# A minibinder against GlcG

The target was the Glc operon protein GlcG from Pseudomonadota.

Target sequence: MKTQAVLELSDVNRLLDAGQQEAEANGWAVTIAVADAGGHLLGLRRLDGAAPFSAGIATEKARNAAIGRKETQAFEDMINNGRTAFVSAPMQALLAGGVPVTVEGEVVASVGISGVKPDQDVQVAKAAVAALS

Starting binder: SLSIPQLAERVLQAFDANESMDAALDEARRGMRERAASGALSPADARLLVSVYRFILKYLPDDRRVQEALREVRAAQ

Predicted starting complex, target first:
């Protein structure tokens, strides 16, 4: 068996702070979700102006990135290219905006963003993840 | 013309961005109806549409247009 890094609450707050800073710098009203390696929610911020249901969508994107071990853009791209067999899996909202947090080749957490266009969601998610690198 | 997965994704994208789903939903419903009428609606495409509509209804349970779209797909299966 091998060991795996686990986020502390201070790491979660760093991800949320960096995501919030990026979104605010662009005038984007989003929800930022952080999940653990199993896709369970560790923290969430819904910025002023974000639709209430963006909280649920951001959470699903974070979950999908953690469980799938990849950016959720990859799932969206597969759907657009006609690969739909995986859509019967227990993942919902297969949309861009989820980005894994990787430490030494292991996915230890994820960030999910909802509220703006797909490329903008991804931009915020990547800015958040960069705070732990 | 767009595939069912592409039409479904456009509905999800509008929902995610908090934009009107109306145009994307009209296109997805039309695309589904056309394929059902010609026998070209695959079970996988039908399941995908059901999954997308159910996900939206989880957060917007009283959205009548999405409710109708879901009923149409189930009736076509």
């Amino acid at each position: 068996m091998k060991t795996q890094a686990v986020l502390e609450l201070s790491d979660v707050n760093r991800l949320l702070d960096a995501g919030q800073q990026e979104a605010e710098a662009n005038g984007w009203a989003v929800t930022i979700a952080v999940a653990d390696a199993g896709g369970h929610l560790l923290g969430l911020r819904r910025l002023d102006g974000a639709a209430p249901f963006s909280a649920g969508i951001a959470t699903e994107k974070a979950r999908n990135a953690a469980i799938g071990r990849k950016e959720t853009q990859a799932f969206e791209d597969m759907i657009n290219n006609g690969r739909t067999a995986f859509v019967s899996a227990p993942m919902q909202a297969l949309l861009a905006g989820g980005v894994p947090v990787t430490v030494e080749g292991e996915v230890v957490a994820s960030v999910g963003i909802s509220g703006v266009k797909p490329d903008q969601d991804v931009q915020v998610a990547k800015a958040a993840v960069a705070a732990l690198s | 013309s767009l595939s069912i997965p592409q039409l479904a994704e456009r509905v999800l994208q509008a929902f995610d961005a908090n934009e009107s789903m109306d145009a994307a939903l009209d296109e997805a419903r039309r695309g589904m109806r056309e394929r059902a009428a010609s026998g070209a609606l695959s079970p996988a495409d039908a399941r995908l549409l059901v999954s997308v509509y159910r996900f939206i209804l989880k957060y917007l349970p009283d959205d009548r247009r999405v409710q109708e779209a879901l009923r149409e797909v189930r009736a076509a299966q």

All structures and outcomes here were computed, and none was confirmed by experiment.

## Around binder Asp16

If I had to sum up p.Asp16Ile, the prediction was much worse than the parent (the best design so far). Binder Asp16, in helix 1, had made a salt bridge to target Lys61, hydrogen-bonded to Ser114 and rested against Leu95. Isoleucine can form neither polar link, which probably explains why no reliable pose emerged.

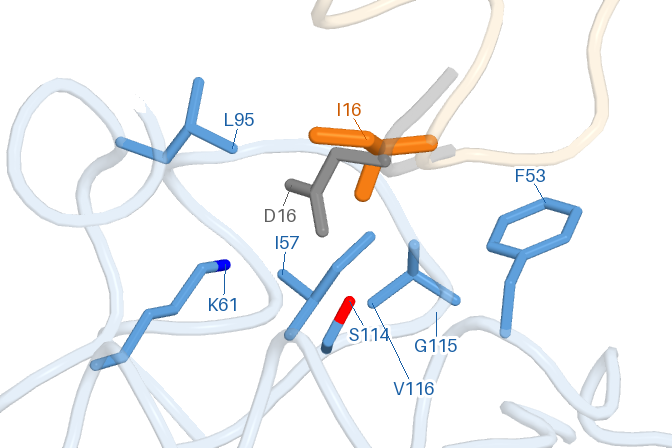
Close-up of p.Asp16Ile (old side chain gray, new orange), with target residues including Lys61, Leu95 and Ser114 in blue. Throughout, dashed lines are the polar contacts of just the one model drawn; the text goes by what most predictions agree on, which may be fewer bonds.

For p.Leu12Glu/p.Asn18Leu/p.Tyr59Val, the computed verdict was strongly detrimental, with no credible pose. Binder Leu12 had covered target Leu95, loop residue Asn18 touched Ala51 and Phe53, and helix 3's Tyr59 lay over Phe53 and Gly56. Charge or lost bulk could each have spoiled these nonpolar contacts.

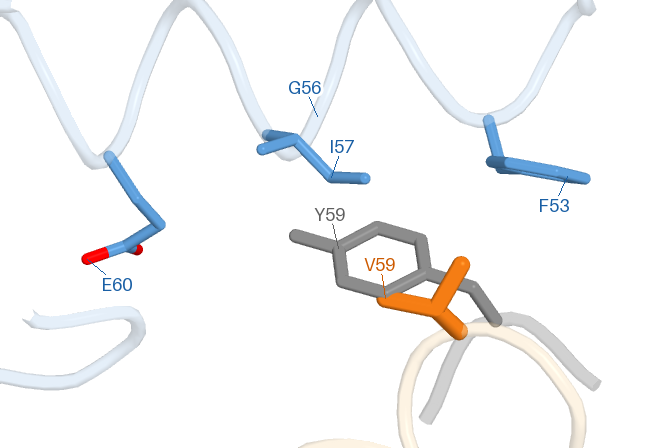
p.Tyr59Val near target Phe53 and Gly56, with the variant overlaid on the parent's pose.

Carrying p.Gln6Glu/p.Phe15Tyr/p.Asn18Thr, the binder was predicted to attach less firmly. Its Gln6 had leaned on target Asn80, Phe15 on Phe53 and Ile57, and Asn18 on Ala51 and Phe53. The variant's placement was uncertain, and I could not single out a cause.

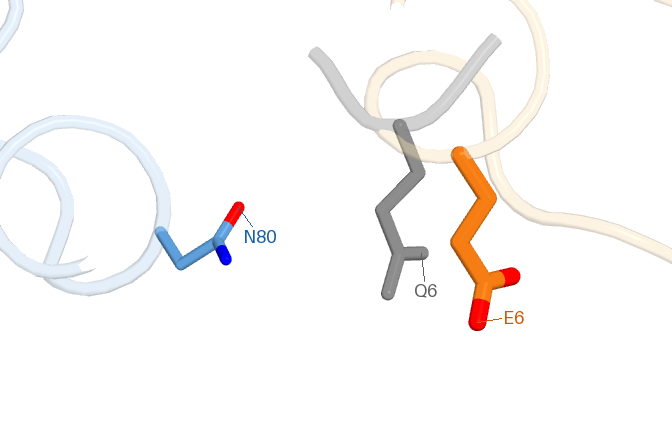
p.Gln6Glu beside target Asn80.

In a word, p.Asp16Asn/p.Asn18Met/p.Phe55Arg was predicted to be worse, and it found no dependable pose. It removed the charge facing target Lys61, changed the loop beside Phe53, and put a cation where binder Phe55 had met Ile57, Glu60, Gln92 and Ala93. Any of these might have hurt.

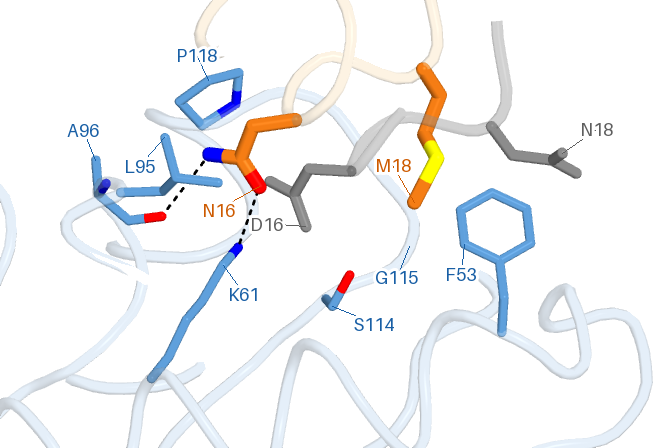
p.Asp16Asn/p.Asn18Met with target Phe53, Lys61 and Ser114.

The modelled verdict on p.Leu12Tyr/p.Phe55Val/p.Lys58Arg was detrimental, again without a trustworthy pose. Binder Lys58 had made no lasting contact, so I suspected the bulkier ring at target Leu95 or valine's short reach toward Gln92 and Ala93.

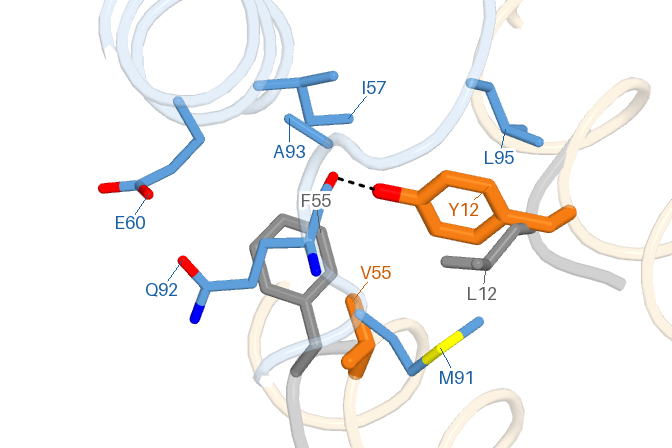
p.Leu12Tyr/p.Phe55Val with target Gln92, Ala93 and Leu95.

With p.Asp16Met, the binder was expected to hold less firmly. Methionine lay against target Ile57 and Leu95, but the links to Lys61 and Ser114 vanished. The pose shifted, pulling binder Pro5 off target Thr84 and binder Glu9 off Glu76. Nonpolar packing apparently could not replace the aspartate.

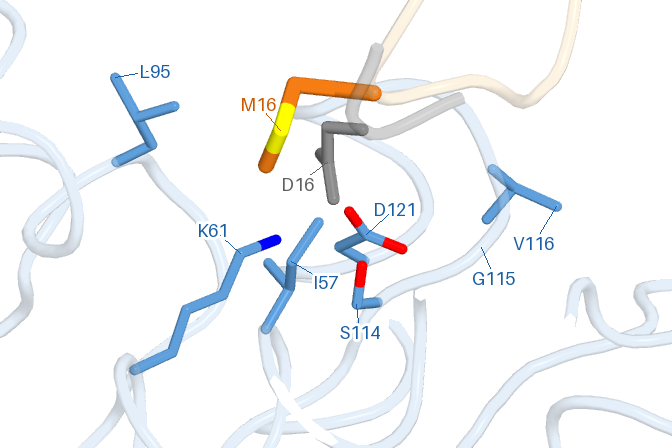
p.Asp16Met among target Ile57, Lys61, Leu95 and Ser114.

## The Glu76 and Gln92 patches of the target

My word for p.Glu9Asp, as predicted, was better, and it became the parent. Binder Glu9, in helix 1, had sat against the like-charged target Glu76. Aspartate kept that awkward neighbour but also touched and hydrogen-bonded to Asn80, the likely source of the gain.

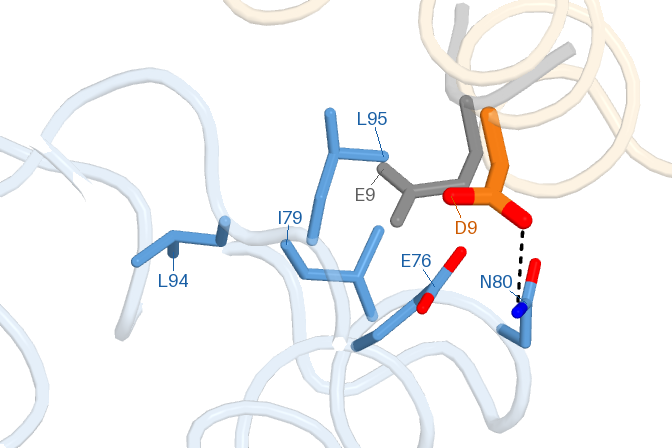
p.Glu9Asp near target Glu76 and Asn80.

For p.Phe55Leu, the computed verdict was beneficial, and it too was carried forward. Leucine in helix 3 kept target Gln92 and Ala93 while giving up Ile57 and Glu60, and binder Tyr59 now reached Ile57. The smaller side chain may have let its neighbour settle in.

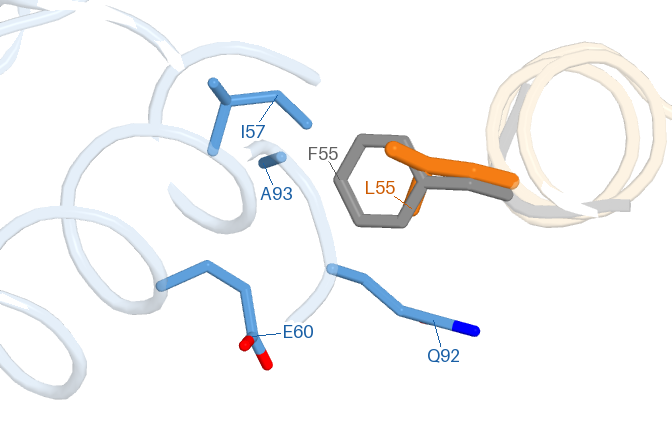
p.Phe55Leu with target Ile57, Glu60, Gln92 and Ala93.

Carrying p.Asp9Pro/p.Ala17Met/p.Asn18Leu, the binder was predicted to attach far less firmly and had no convincing pose. Proline removed the group that bonded to target Asn80 and could have distorted helix 1. Methionine also added bulk where binder Ala17 met target Val116, and the loop beside Phe53 changed, so blame remained unassigned.

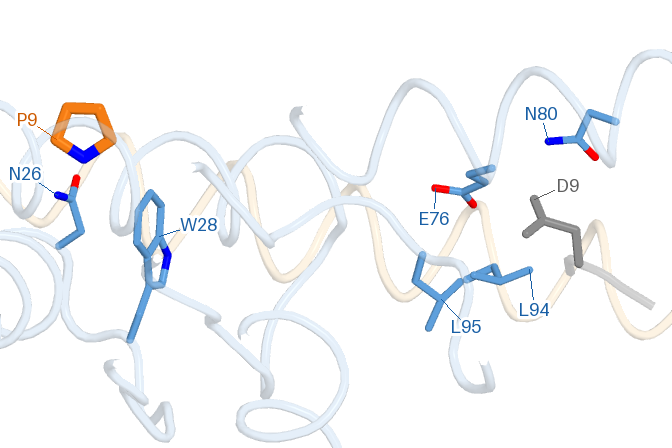
p.Asp9Pro near target Glu76 and Asn80, with the variant overlaid on the parent's pose.

Summed up, p.Ser3Ala/p.Asp9Thr/p.Tyr59Trp was neutral in the prediction, so the parent stayed. Binder Thr9 kept the hydrogen bond to target Asn80 without the repulsion from Glu76. Trp59 still covered Phe53 and Gly56 but lost Ile57, and Ala3 made no steady contact. Small gains and losses may have cancelled.

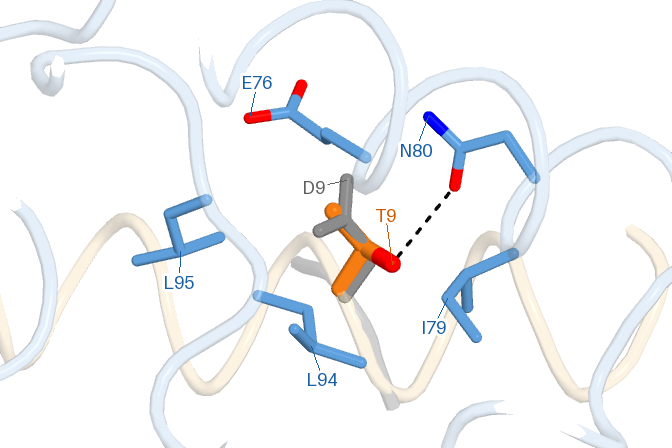
p.Asp9Thr beside target Glu76 and Asn80.

The modelled verdict on p.Ser3Ala alone was inconsequential, and it was not kept. Binder Ser3, in the N-terminal loop, had only grazed target Asn80, so losing that contact seemed to cost little.

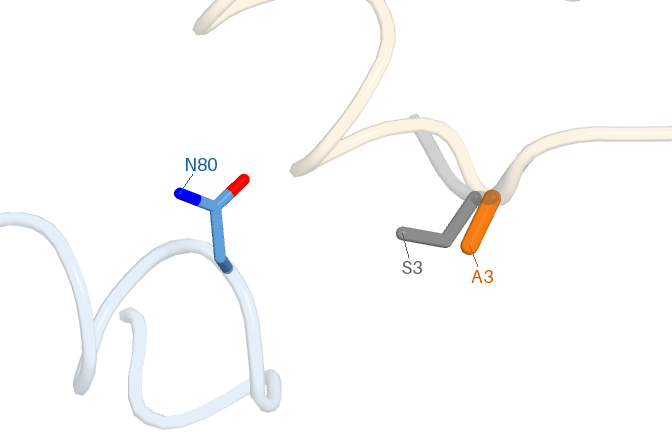
p.Ser3Ala near target Asn80.

## The target's Phe53 to Glu60 stretch

With p.Leu55Tyr, the binder was expected to attach less firmly. Tyrosine kept target Gln92 and Ala93 and hydrogen-bonded to Glu60, which also gained a salt bridge from binder Lys58 and a hydrogen bond from binder Tyr59. But Tyr59 left target Ile57. As with phenylalanine, a ring at position 55 seemed to displace packing that mattered more.

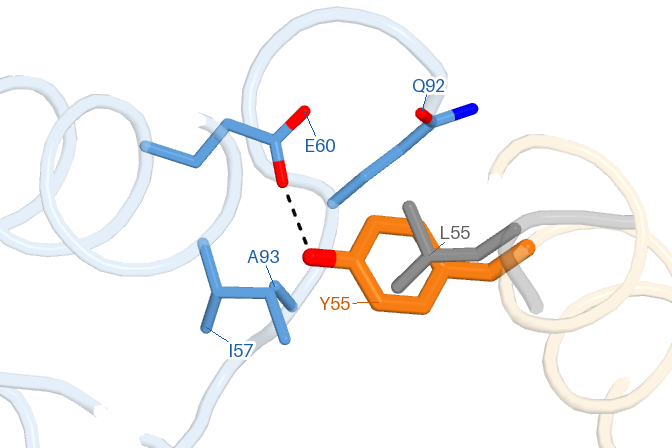
p.Leu55Tyr with target Ile57, Glu60, Gln92 and Ala93.

If I had to sum up p.Tyr59Thr, the prediction was much worse, with no reliable pose. The binder's ring had spanned target Phe53, Gly56 and Ile57. Glycine leaves a flat opening that threonine was probably too small to cover, consistent with the earlier variants carrying valine and tryptophan.

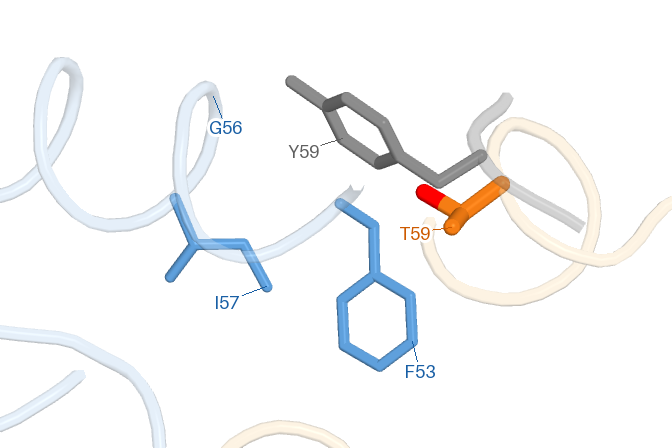
p.Tyr59Thr facing target Phe53, Gly56 and Ile57.

For p.Gln13Glu/p.Phe15Leu/p.Asp63Glu, the computed verdict was strongly detrimental. Binder Gln13 had hydrogen-bonded to target Glu76 and touched Pro118, whereas glutamate faced Glu76 with like charge and lay on Leu95. Leu15 kept Phe53 but lost Ile57, and binder Asp9 let go of Asn80. Position 63 stayed off the interface, making the helix 1 mutations the likelier causes.

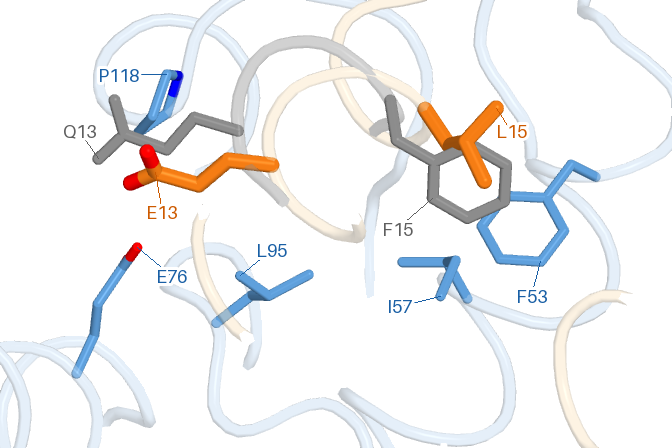
p.Gln13Glu/p.Phe15Leu with target Phe53, Ile57, Glu76 and Pro118.

## Along helix 1 and beside target Thr84

Carrying p.Asp9Gln/p.Leu48Tyr/p.Arg65Gly, the binder was predicted to attach more firmly, and this became the parent. Binder Gln9 traded repulsion from target Glu76 for a hydrogen bond, bonded to the Leu94 backbone, and lay against Ile79 and Asn80. Its own hydrogen bond to Asn80 went, but binder Gln6 gained one to that residue's backbone. In helix 3, Tyr48 added target Thr84 to the leucine's contact with Ile79, while position 65 in helix 4 remained out of touch. No mutation could be credited alone.

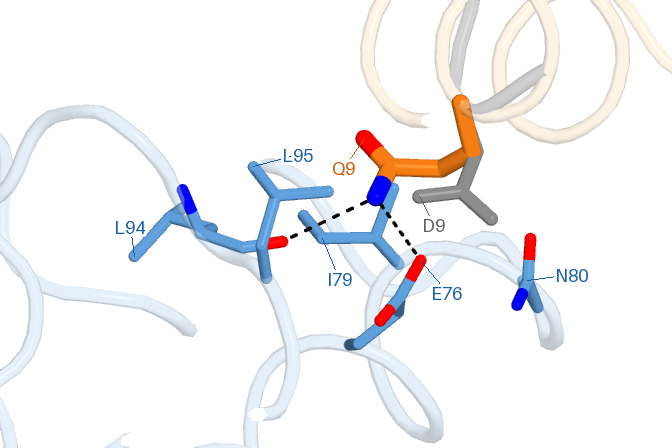
p.Asp9Gln among target Glu76, Ile79, Asn80 and Leu94.

My summary of p.Asn18Met, as modelled, was much worse. Methionine still touched target Ala51 and Phe53, yet binder Asp16 lost its backbone hydrogen bond to Gly115 and binder Glu19 its salt bridge to Lys117. Asparagine may have shaped the loop that presented both, which would fit the poor showing of variants with leucine or threonine here.

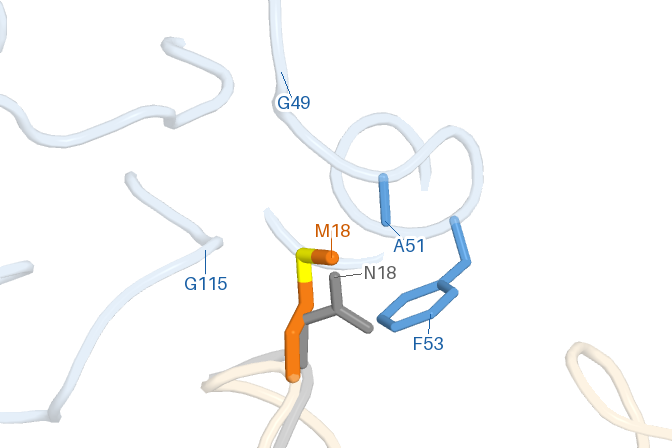
p.Asn18Met beside target Ala51, Phe53 and Gly115.

The computed verdict on p.Pro5Phe/p.Gln13Pro/p.Asp16Pro was strongly detrimental, without a credible pose. Binder Pro5 had fitted against target Ile79 and Thr84, where a phenyl ring might have been crowded. The new prolines removed polar partners of Glu76, Lys61 and Ser114 and probably disrupted helix 1.

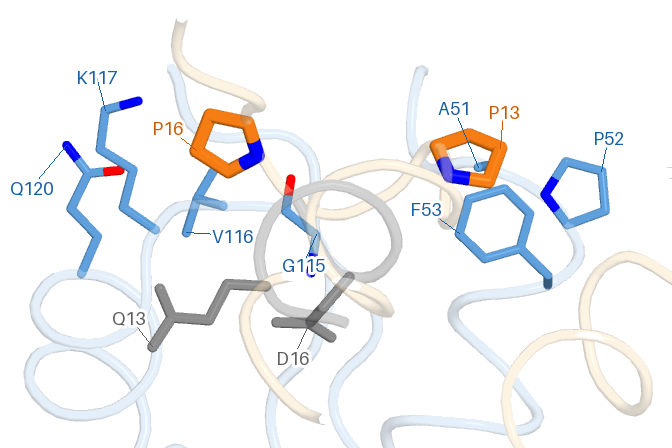
p.Gln13Pro/p.Asp16Pro near target Phe53, Gly115 and Val116, with the variant overlaid on the parent's pose.

With p.Phe15Val, the binder was expected to hold far less firmly. Valine touched target Phe53 but, like leucine earlier, missed Ile57. Binder Pro5, Gln9 and Gln13 also lost contacts with target Ile79, Glu76 and Pro118 respectively, suggesting that the ring seated the whole helix.

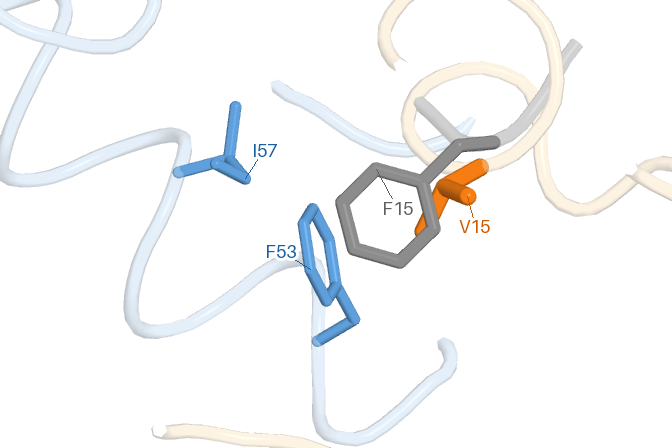
p.Phe15Val facing target Phe53 and Ile57.

In a word, p.Ala44Pro was predicted to be neutral, and the parent stayed. Both residues merely brushed target Thr84 from early in helix 3, where proline is often tolerated.

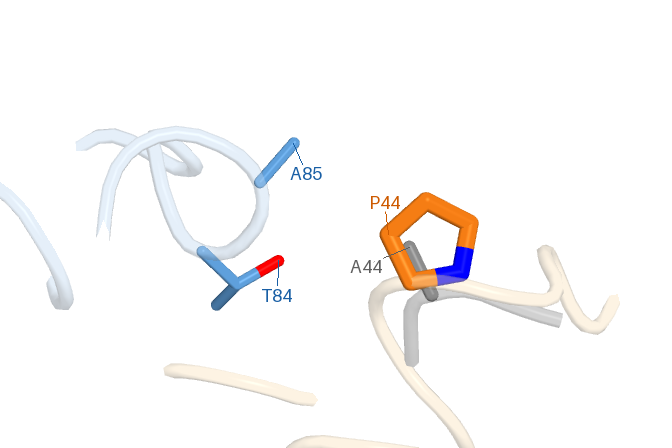
p.Ala44Pro near target Thr84 and Ala85.

## What the target wants

The best design carried p.Glu9Gln/p.Leu48Tyr/p.Phe55Leu/p.Arg65Gly. It was predicted to be far better than the start, with a confidently modelled interface.

Final binder: SLSIPQLAQRVLQAFDANESMDAALDEARRGMRERAASGALSPADARYLVSVYRLILKYLPDDRGVQEALREVRAAQ

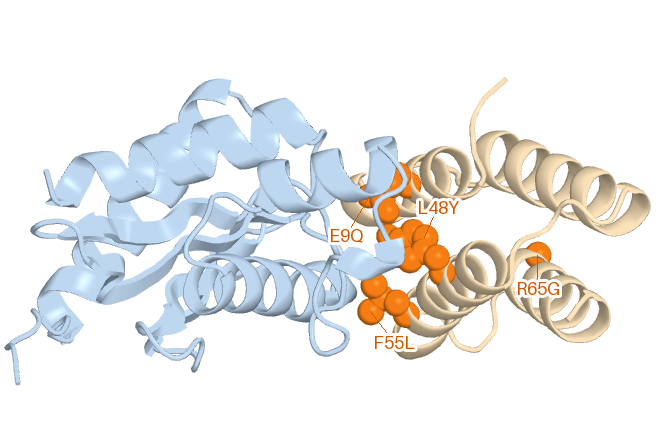
The final complex, with the target pale blue, the binder pale orange and side chains that differ from the start as orange spheres.

The predictions favored aromatic cover for the target's Phe53, Gly56 and Ile57, supplied by binder Phe15 and Tyr59. Beside them, leucine at binder position 55 suited Gln92 and Ala93 better than either phenylalanine or tyrosine. They also favored binder Asp16 against target Lys61 and Ser114, with Asn18 in the adjoining loop.

On evidence from combined mutations, they leaned toward neutral hydrogen-bonding side chains at binder positions 9 and 13 facing target Glu76, Leu12 on target Leu95, and Tyr48 on target Ile79 and Thr84. Binder positions 3 and 44 tolerated the changes tried.

The changes to avoid, by these predictions, were small side chains at binder positions 15 and 59, nonpolar replacements at 16 and 18, and probably prolines within helix 1 or added negative charge near target Glu76.